The starting design was a 123-residue nanobody set against 6-carboxy-5,6,7,8-tetrahydropterin synthase from Gemmatimonadota.

Target sequence: MAVSKEYLSFSAAHFITLAGHQCESLHGHNYRVGVTVAGGVDPECAFVVDFAVLKKILRPYVQAVDHRVILPTENPKLVLREEGDRLVVDYLSKERFVFPRSNCALLPITNTTAEMIAEYLAHRVREDLVKEGLSHLDELEIEIEESAGQSGYYRLRI

Starting nanobody: QVQLQESGGGLVQAGGSLRLSCTASGRTFLIESMGWFRQAPGKEREFVATVTWFGRRTDYADSVKGRFTISRDNAKNTVYLQMNSLKPEDTAVYYCAASKQAGVKGENWYDYWGQGTQVTVSS

Predicted structure:
């Protein structure tokens, strides 16, 4: 089994809801996104998948969150209320944040942990790899690095 | 960058059914939600229904809950609105819309719009 790997980066703000009645203050990271694809090697080209293809697939998802506040639409402790050009975030029925609509990236995840963001990207990237007709691929792994040595991972079969 | 094309509108009797379709083309991988809005003469455009990428989340306006069903075929980049038990007050131009944001209902969140298709429900 051989591997192709690619990296991109983005900057974003987020917060995590914690156990009980705790919710983080808003903060941000300079994230690095790693994509690793494993499978058979193309006998003519001697690589698993062209790095240009990986970048083309990954870049739009990275751009969608870059310079945004990432918000989880599936968090049971949060209510995201749409108010004109604003998004109001209630935490346990109390107003916690208010953001301009244009600053938000709403993802269908339960919490904005590195692992959950990695899972989201893995599903989107897998679907796009299948659409590109890359049937020799076996596995996909997404790494989301928040800071040096602090990463979340998600791995799935293609 | 995304083009939306509606189809399936028309004239139908009260109590009848109609199925609207909307196909997205272009840079469709940016889309997290697709949905339907409608505008009756002299009224503001209103939210009808929305569905997310894998269909994990659907939302409906109260006025259509139980009568309308939204669904999505990602392989065809198509969203459907099955409209049952139609009433004269459902008469409107129906617009397909797409958003880069998951799970949104307000029209200000929708980046791409179709030209609309007329649905007329007679008594």
């Amino acid at each position: 089994m051989a591997v192709s790997k690619e990296y991109l980066s983005f900057s974003a703000a987020h917060f995590i809801t914690l156990a009980g009645h705790q919710c983080e203050s808003l903060h941000g990271h300079n994230y690095r996104v790693g994509v690793t694809v494993a499978g058979g090697v193309d006998p003519e080209c001697a690589f698993v998948v062209d790095f240009a293809v990986l970048k083309k697939i990954l870049r739009p998802y990275v751009q969608a969150v870059d310079h945004r506040v990432i918000l989880p639409t599936e968090n049971p402790k949060l209510v995201l209320r749409e108010e004109g050009d604003r998004l109001v975030v209630d935490y346990l029925s109390k107003e916690r944040f208010v953001f301009p609509r244009s600053n938000c990236a709403l993802l269908p995840i339960t919490n904005t942990t590195a692992e959950m963001i990695a899972e989201y990207l893995a599903h989107r990237v897998r679907e796009d790899l299948v659409k590109e007709g890359l049937s020799h691929l076996d596995e996909l792994e997404i790494e989301i690095e928040e800071s040096a040595g602090q990463s979340g991972y998600y791995r799935l079969r293609i | 960058q995304v083009q939306l094309q509606e189809s399936g509108g028309g004239l139908v009797q009260a109590g009848g059914s109609l199925r609207l379709s909307c196909t997205a083309s272009g840079r469709t991988f940016l889309i997290e939600s697709m949905g339907w809005f409608r505008q009756a003469p002299g009224k503001e455009r209103e939210f009808v229904a929305t569905v997310t990428w894998f269909g994990r989340r659907t939302d409906y306006a109260d006025s259509v809950k139980g009568r309308f069903t939204i669904s999505r075929d990602n392989a065809k980049n198509t969203v459907y609105l099955q409209m049952n038990s139609l009433k004269p007050e459902d008469t409107a131009v129906y617009y397909c819309a797409a958003s880069k944001q998951a799970g949104v209902k307000g029209e200000n969140w929708y980046d791409y719009w179709g030209q609309g298709t007329q649905v007329t429900v007679s008594s």

All structures and outcomes here were computed from predicted complexes and their interfaces, not measured. Residues are numbered sequentially along each chain, without an antibody numbering scheme.

The binder's CDR1 and CDR2 loops lay mainly across target helices, with Glu32 and Trp53 meeting the target's Arg124. CDR3 hydrogen-bonded to the target strand carrying Cys104 and Leu106, and set its Trp109 among the target's Glu82, Leu87, Arg101, Cys104 and Leu106.

## Mutant 1: Q101N

Gln101 in CDR3 hydrogen-bonded to the target backbone at Cys104 and Leu106 and rested against Leu106. Shortened to asparagine, it came out ahead in the prediction, making this mutant the running best. Asn101 kept its Leu106 contacts but lost the Cys104 bond. The shorter amide may fit more comfortably beside the strand, though the contacts alone don't explain the gain.

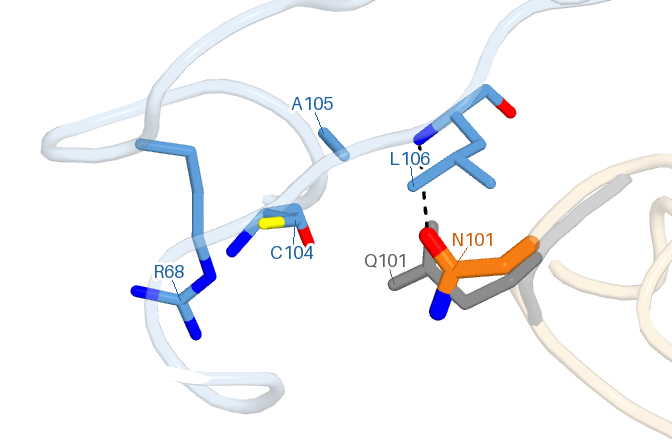
Q101N beside target Cys104 and Leu106, with the old side chain gray, the new one orange and target residues blue. Only one of the repeated predictions is pictured each time, with dashes for its possible hydrogen bonds; the text goes by what most predictions agree on, which may be fewer bonds.

## Mutant 2: R57D+A102P+G106S

The binder's Arg57 formed a salt bridge with target Glu74, Ala102 bonded backbone to backbone with target Leu106, and Gly106's backbone bonded to target Glu82. This mutant came out far behind the running best. The nanobody sat differently, with Pro102 against target Ala64 and Leu107, while Asp57 and Ser106 only grazed the surface. Reversing the charge near Glu74 or stiffening CDR3 could have displaced it.

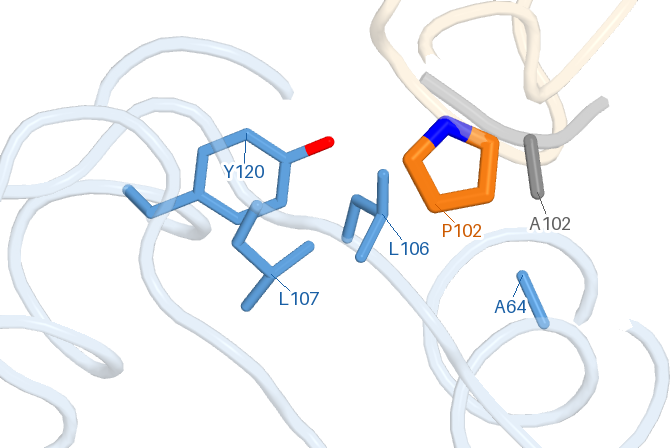
A102P near target Ala64 and Leu107, with the old binder laid onto the new pose.

## Mutant 3: F29D+E32F+G103L

In CDR1, Phe29 rested on target Pro60, and Glu32 bonded to target Tyr120 and Arg124. CDR3's Gly103 merely brushed target Glu82. The prediction put the mutant far behind, with no reliable placement. Losing the salt bridge to Arg124 may have mattered, but the substitutions can't be separated.

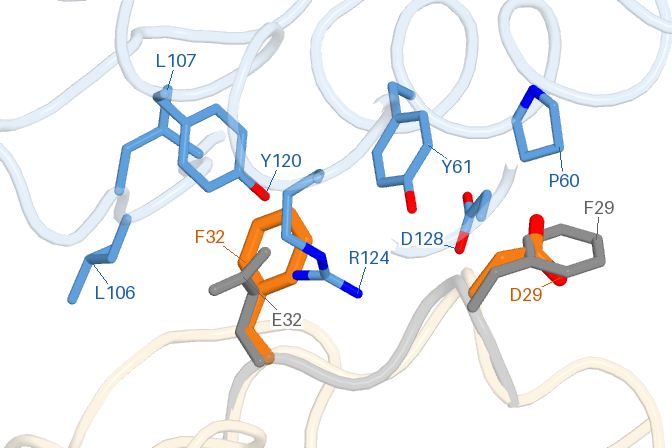
E32F and F29D overlaid on the earlier pose, near target Pro60, Tyr120 and Arg124.

## Mutant 4: A102L

Besides its backbone bond to target Leu106, the binder's Ala102 nestled against target Leu107 and Pro108. Leucine here came out far behind, and the complex became uncertain. A backbone bond holds two chains close together, probably leaving little room for a branched side chain.

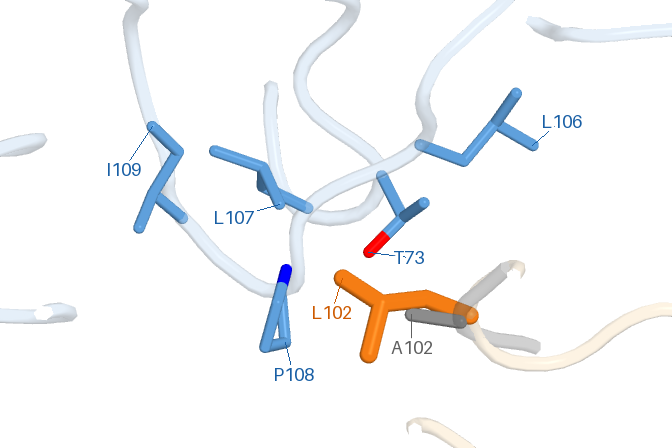
A102L overlaid on the earlier pose, beside target Leu106, Leu107 and Pro108.

## Mutant 5: A102N

The same alanine, lying against target Leu107 and Pro108, next became a polar asparagine. This mutant fell far behind in the prediction and had no dependable pose. With both a greasy and a polar replacement trailing, size looked the likelier problem.

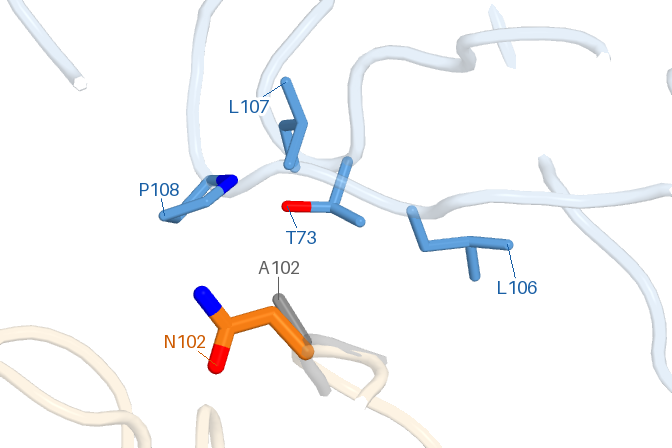
A102N on the earlier pose, with target Thr73, Leu107 and Pro108.

## Mutant 6: F54T+N108K+W109T

The binder's Phe54 lay on target His123, Arg124 and Glu127, Asn108 touched target Arg101, and Trp109 covered the patch around target Leu87. Replacing all three left the design far behind, without a trustworthy placement. Threonine plausibly cannot cover what the aromatic rings did, although neither ring was removed alone.

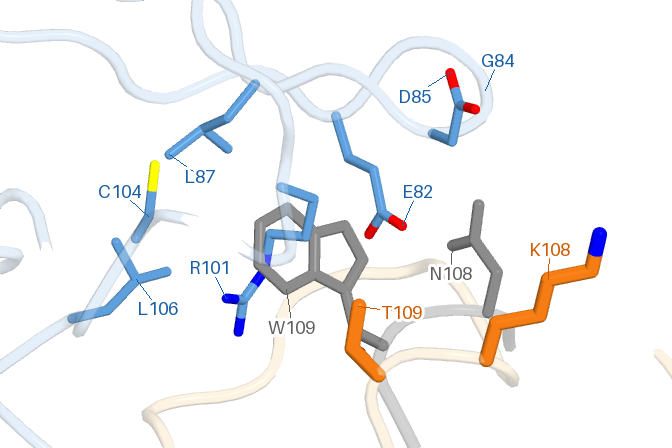
W109T and N108K near target Glu82, Leu87 and Arg101.

## Mutant 7: W53N+N101I+K105R

On the binder, Trp53 leaned on target Arg124 and Glu127, Asn101 bonded to target Leu106, and Lys105's backbone bonded to target Glu82. The combination came out far behind. In its altered pose, Ile101 met target Tyr120 and Arg124, while Asn53 and Arg105 found no consistent partner. Isoleucine's side chain cannot hydrogen-bond, which may have helped release CDR3 from the strand.

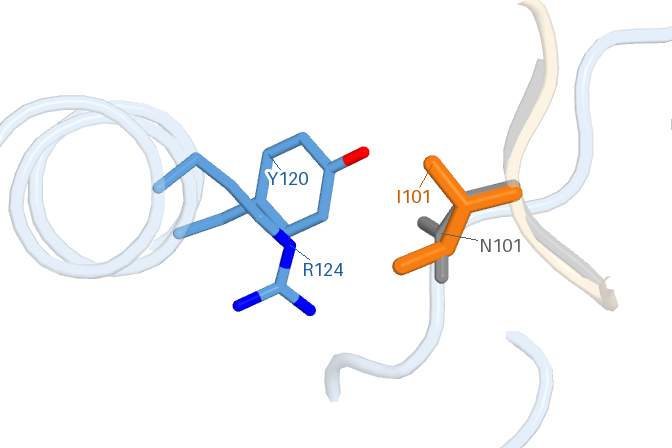
N101I near target Tyr120 and Arg124, with the old binder laid onto the new pose.

## Mutant 8: A102P

Proline alone now replaced Ala102, the backbone partner of target Leu106. In the prediction it trailed far behind, and no clear pose emerged. Proline is compact, but it lacks a backbone NH and restricts the loop's shape, either of which could spoil the pairing.

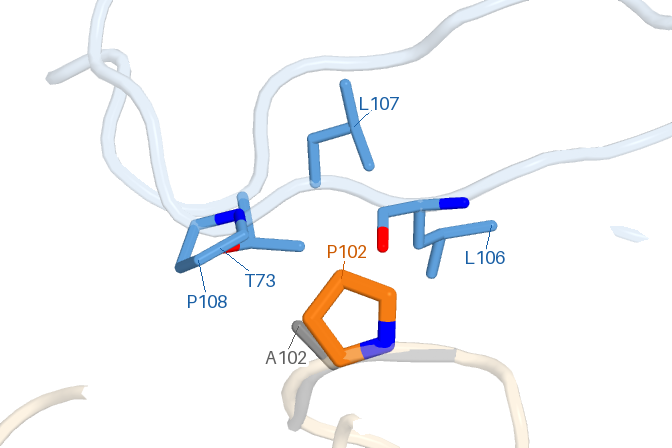
A102P superimposed on the earlier pose beside target Leu106, Leu107 and Pro108.

## Mutant 9: W53Y+N101E+A102Y

These substitutions changed the binder's Trp53, on target Arg124 and Glu127, and Asn101 and Ala102, both bonded to target Leu106. The mutant landed far behind and could not be placed with confidence. Given the earlier single substitutions, tyrosine's bulk at 102 was a reasonable suspect.

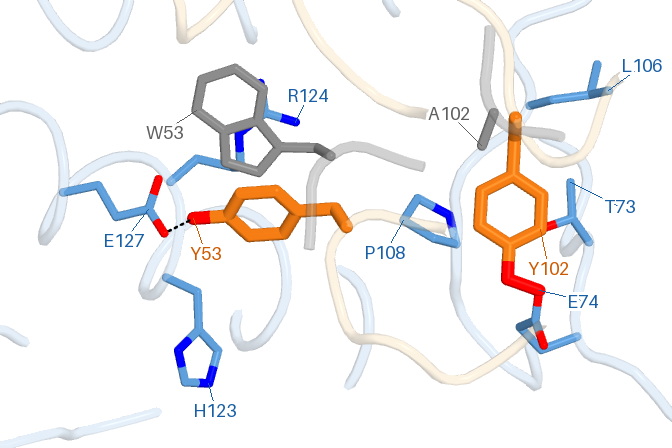
A102Y and W53Y with target Leu106, Pro108, Arg124 and Glu127.

## Mutant 10: L30I+F54W+V104W

The binder's Leu30 touched target Pro60, Phe54 lay along the helix bearing target His123, and Val104 skimmed target Glu82 and Leu106. This set came out far behind, leaving the pose unresolved. The added tryptophans may have crowded the interface, but no contacts were available to confirm it.

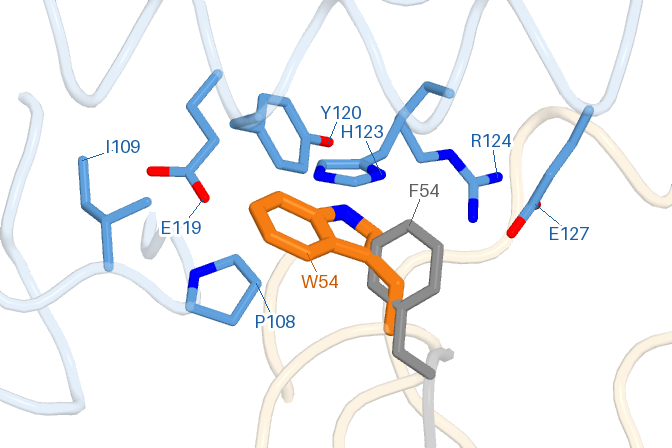
F54W among target Tyr120, His123, Arg124 and Glu127.

## Mutant 11: A102M

Methionine, long but flexible, took Ala102's place against target Leu107 and Pro108. The prediction left it far behind, with no convincing arrangement. Even an unbranched chain seemed too much for this spot.

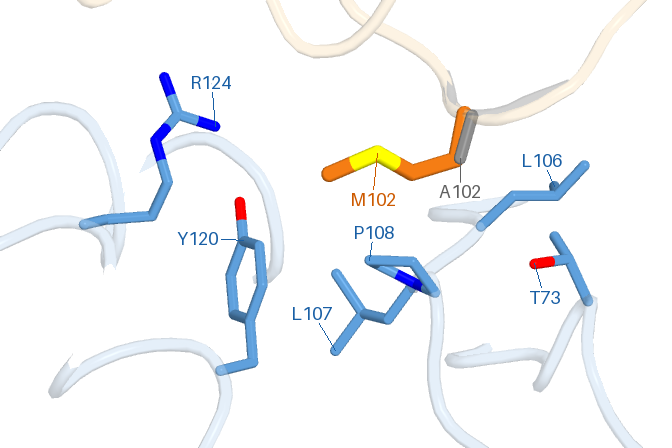
A102M near target Leu106, Leu107 and Pro108.

## Mutant 12: I31K

Ile31 in CDR1 met target Arg124 through a backbone hydrogen bond. With lysine there, the design came out far behind and its placement became doubtful. That backbone contact doesn't explain the result. Isoleucine might support the loop's shape, or a positive charge might be unwelcome near Arg124.

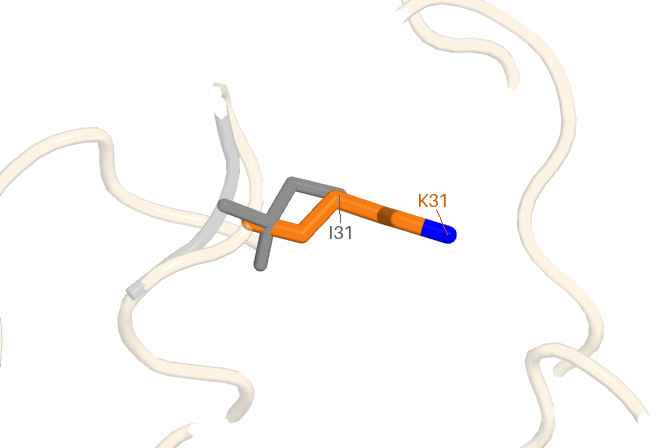
I31K on the earlier pose, with no target residue close enough to draw.

## Mutant 13: N108I

Asn108 in CDR3 rested against target Arg101 and bonded to it through the backbone. Isoleucine put the mutant far behind in the prediction. Both contacts survived, so they don't account for the drop. A purely hydrophobic side chain may simply suit this charged neighborhood poorly.

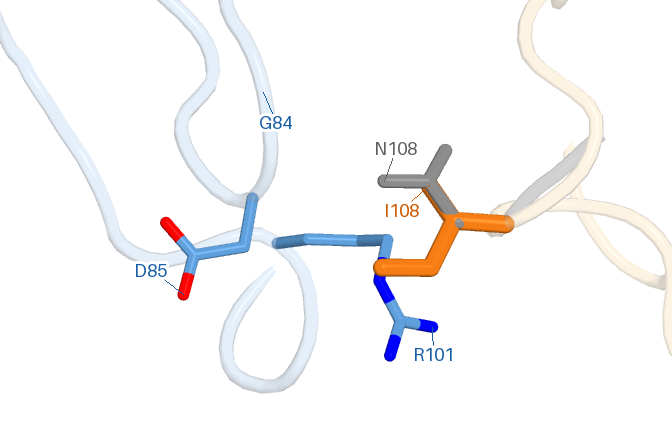
N108I beside target Gly84, Asp85 and Arg101.

## Mutant 14: N101D

The binder's Asn101, bonded to the backbone of target Leu106, became the similarly shaped but charged aspartate. It came out far behind. Asp101 kept the Leu106 contacts, but packing shifted elsewhere: Phe54 and Asn108 eased off target Arg124 and Arg101, while Arg57 and Val104 settled onto target Glu74 and Glu82. Partly burying a charge against the strand may have been the cost.

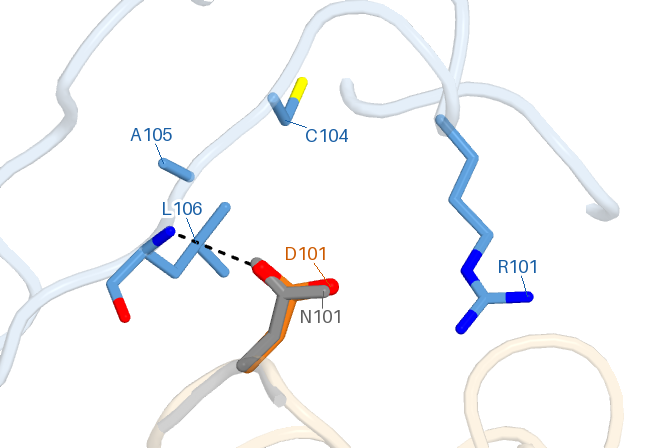
N101D beside target Cys104, Ala105 and Leu106.

## Mutant 15: R57T+A102E+N108S

Here the binder's Arg57 had paired with target Glu74, Ala102 with target Leu106, and Asn108 with target Arg101. The mutant finished far behind, lacking a credible pose. A larger residue at 102 and the loss of the salt bridge were both plausible causes.

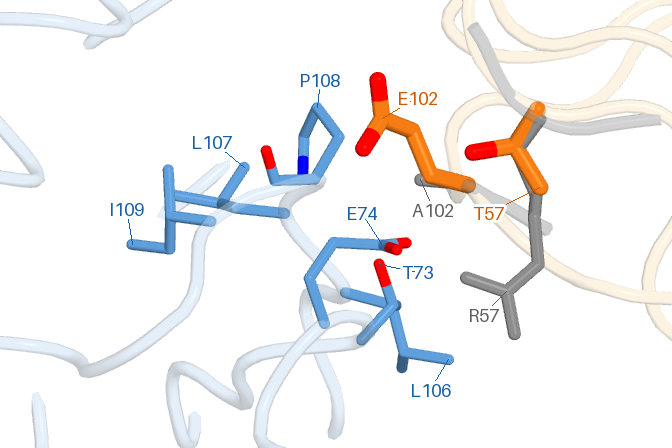
A102E and R57T overlaid on the earlier pose, near target Glu74, Leu106 and Pro108.

## Mutant 16: L30P+W53Y+N108S

The binder's Leu30 touched target Pro60, Trp53 lay on target Arg124 and Glu127, and Asn108 met target Arg101. Together these substitutions came out ahead in the prediction and joined Q101N in the running best.

Pro30 now reached target Tyr61 as well as Pro60. Tyr53 kept the helix packing but lost tryptophan's hydrogen bond to Glu127, while Ser108 added a hydrogen bond to Arg101. Broader CDR1 packing and the new polar contact may both have helped, though no substitution can take the credit alone.

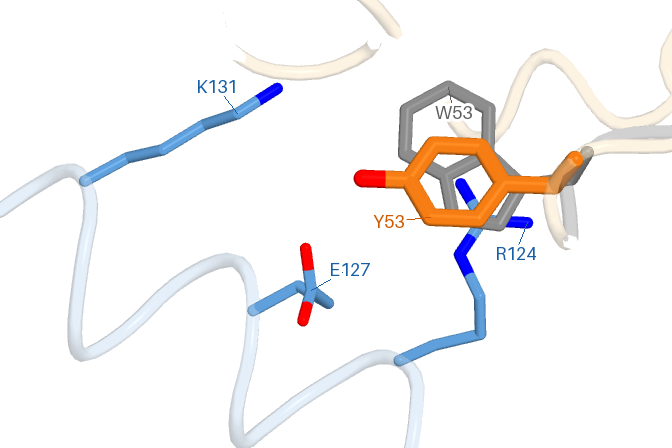
W53Y beside target Arg124, Glu127 and Lys131.

## Mutant 17: F54Y+R57H+S108K

In the updated binder, Phe54 lay on target His123, Arg124 and Glu127, Arg57 bonded to target Thr73 and Glu74, and Ser108 to target Arg101. The mutant came out about level, so the running best stayed.

Tyr54 hydrogen-bonded to Arg124 and Glu127, His57 bonded to Glu74, and Lys108 formed a salt bridge with target Asp85. Losses may have offset these gains, including Arg57's salt bridge, Phe29's packing against target Pro60 and Ile31's bond to target Arg124.

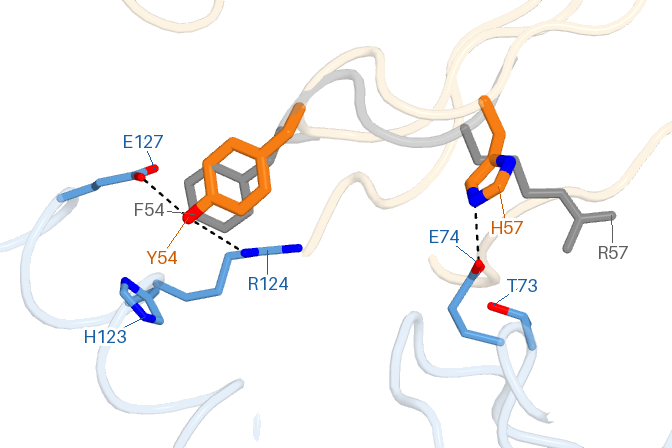
F54Y and R57H with target Glu74, Arg124 and Glu127.

## Mutant 18: I31R+R57I+S108Y

The binder's Ile31 bonded to target Arg124, Arg57 to target Thr73 and Glu74, and Ser108 to target Arg101. The prediction placed this mutant far behind, with no settled pose. A positive charge at 31 echoed I31K, though the other substitutions could also have contributed.

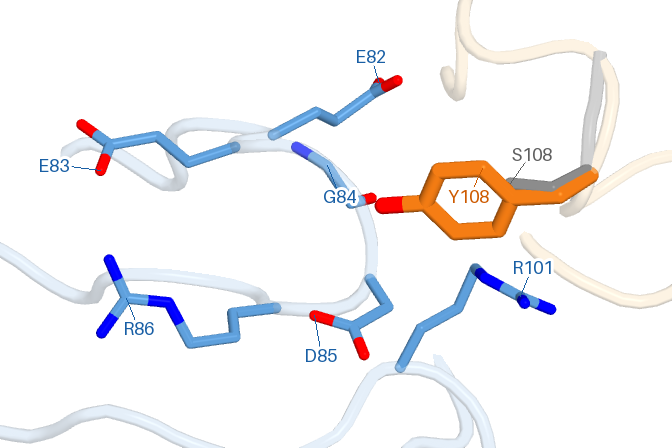
S108Y on the earlier pose, near target Glu82, Asp85 and Arg101.

## What the predictions favor

The overall best was mutant 16, carrying L30P+W53Y+Q101N+N108S relative to the start. It came out far ahead of the starting design, with a confidently predicted interface.

Final nanobody: QVQLQESGGGLVQAGGSLRLSCTASGRTFPIESMGWFRQAPGKEREFVATVTYFGRRTDYADSVKGRFTISRDNAKNTVYLQMNSLKPEDTAVYYCAASKNAGVKGESWYDYWGQGTQVTVSS

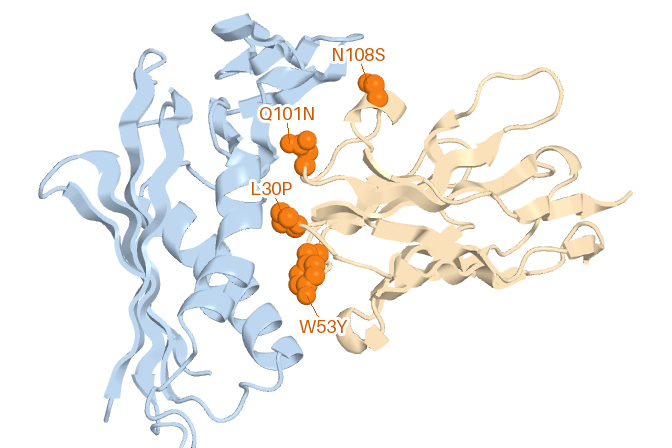
The whole final complex, with the target pale blue, the binder pale orange and the side chains that differ from the start as orange spheres.

Along the target's Leu106 strand, the predictions favor a close-fitting CDR3, with a short, neutral asparagine at binder position 101 and alanine at 102. The best design also kept Trp109 over the patch around target Leu87, backbone bonds from Lys105 and Gly106 to target Glu82, and a polar serine at 108 beside target Arg101.

On the helices, they favor hydrophobic residues at binder positions 29 and 30 against target Pro60, isoleucine at 31, glutamate at 32 facing target Arg124, and aromatic rings at 53 and 54. Position 57 appears to suit a hydrogen-bond donor for target Glu74. Apart from Ile31, these preferences rest on combined substitutions and are less certain, as is that for Trp109.

The clearest things to avoid in the binder are larger residues or proline at 102, aspartate at 101, lysine at 31 and isoleucine at 108, each of which alone put the design far behind in the prediction.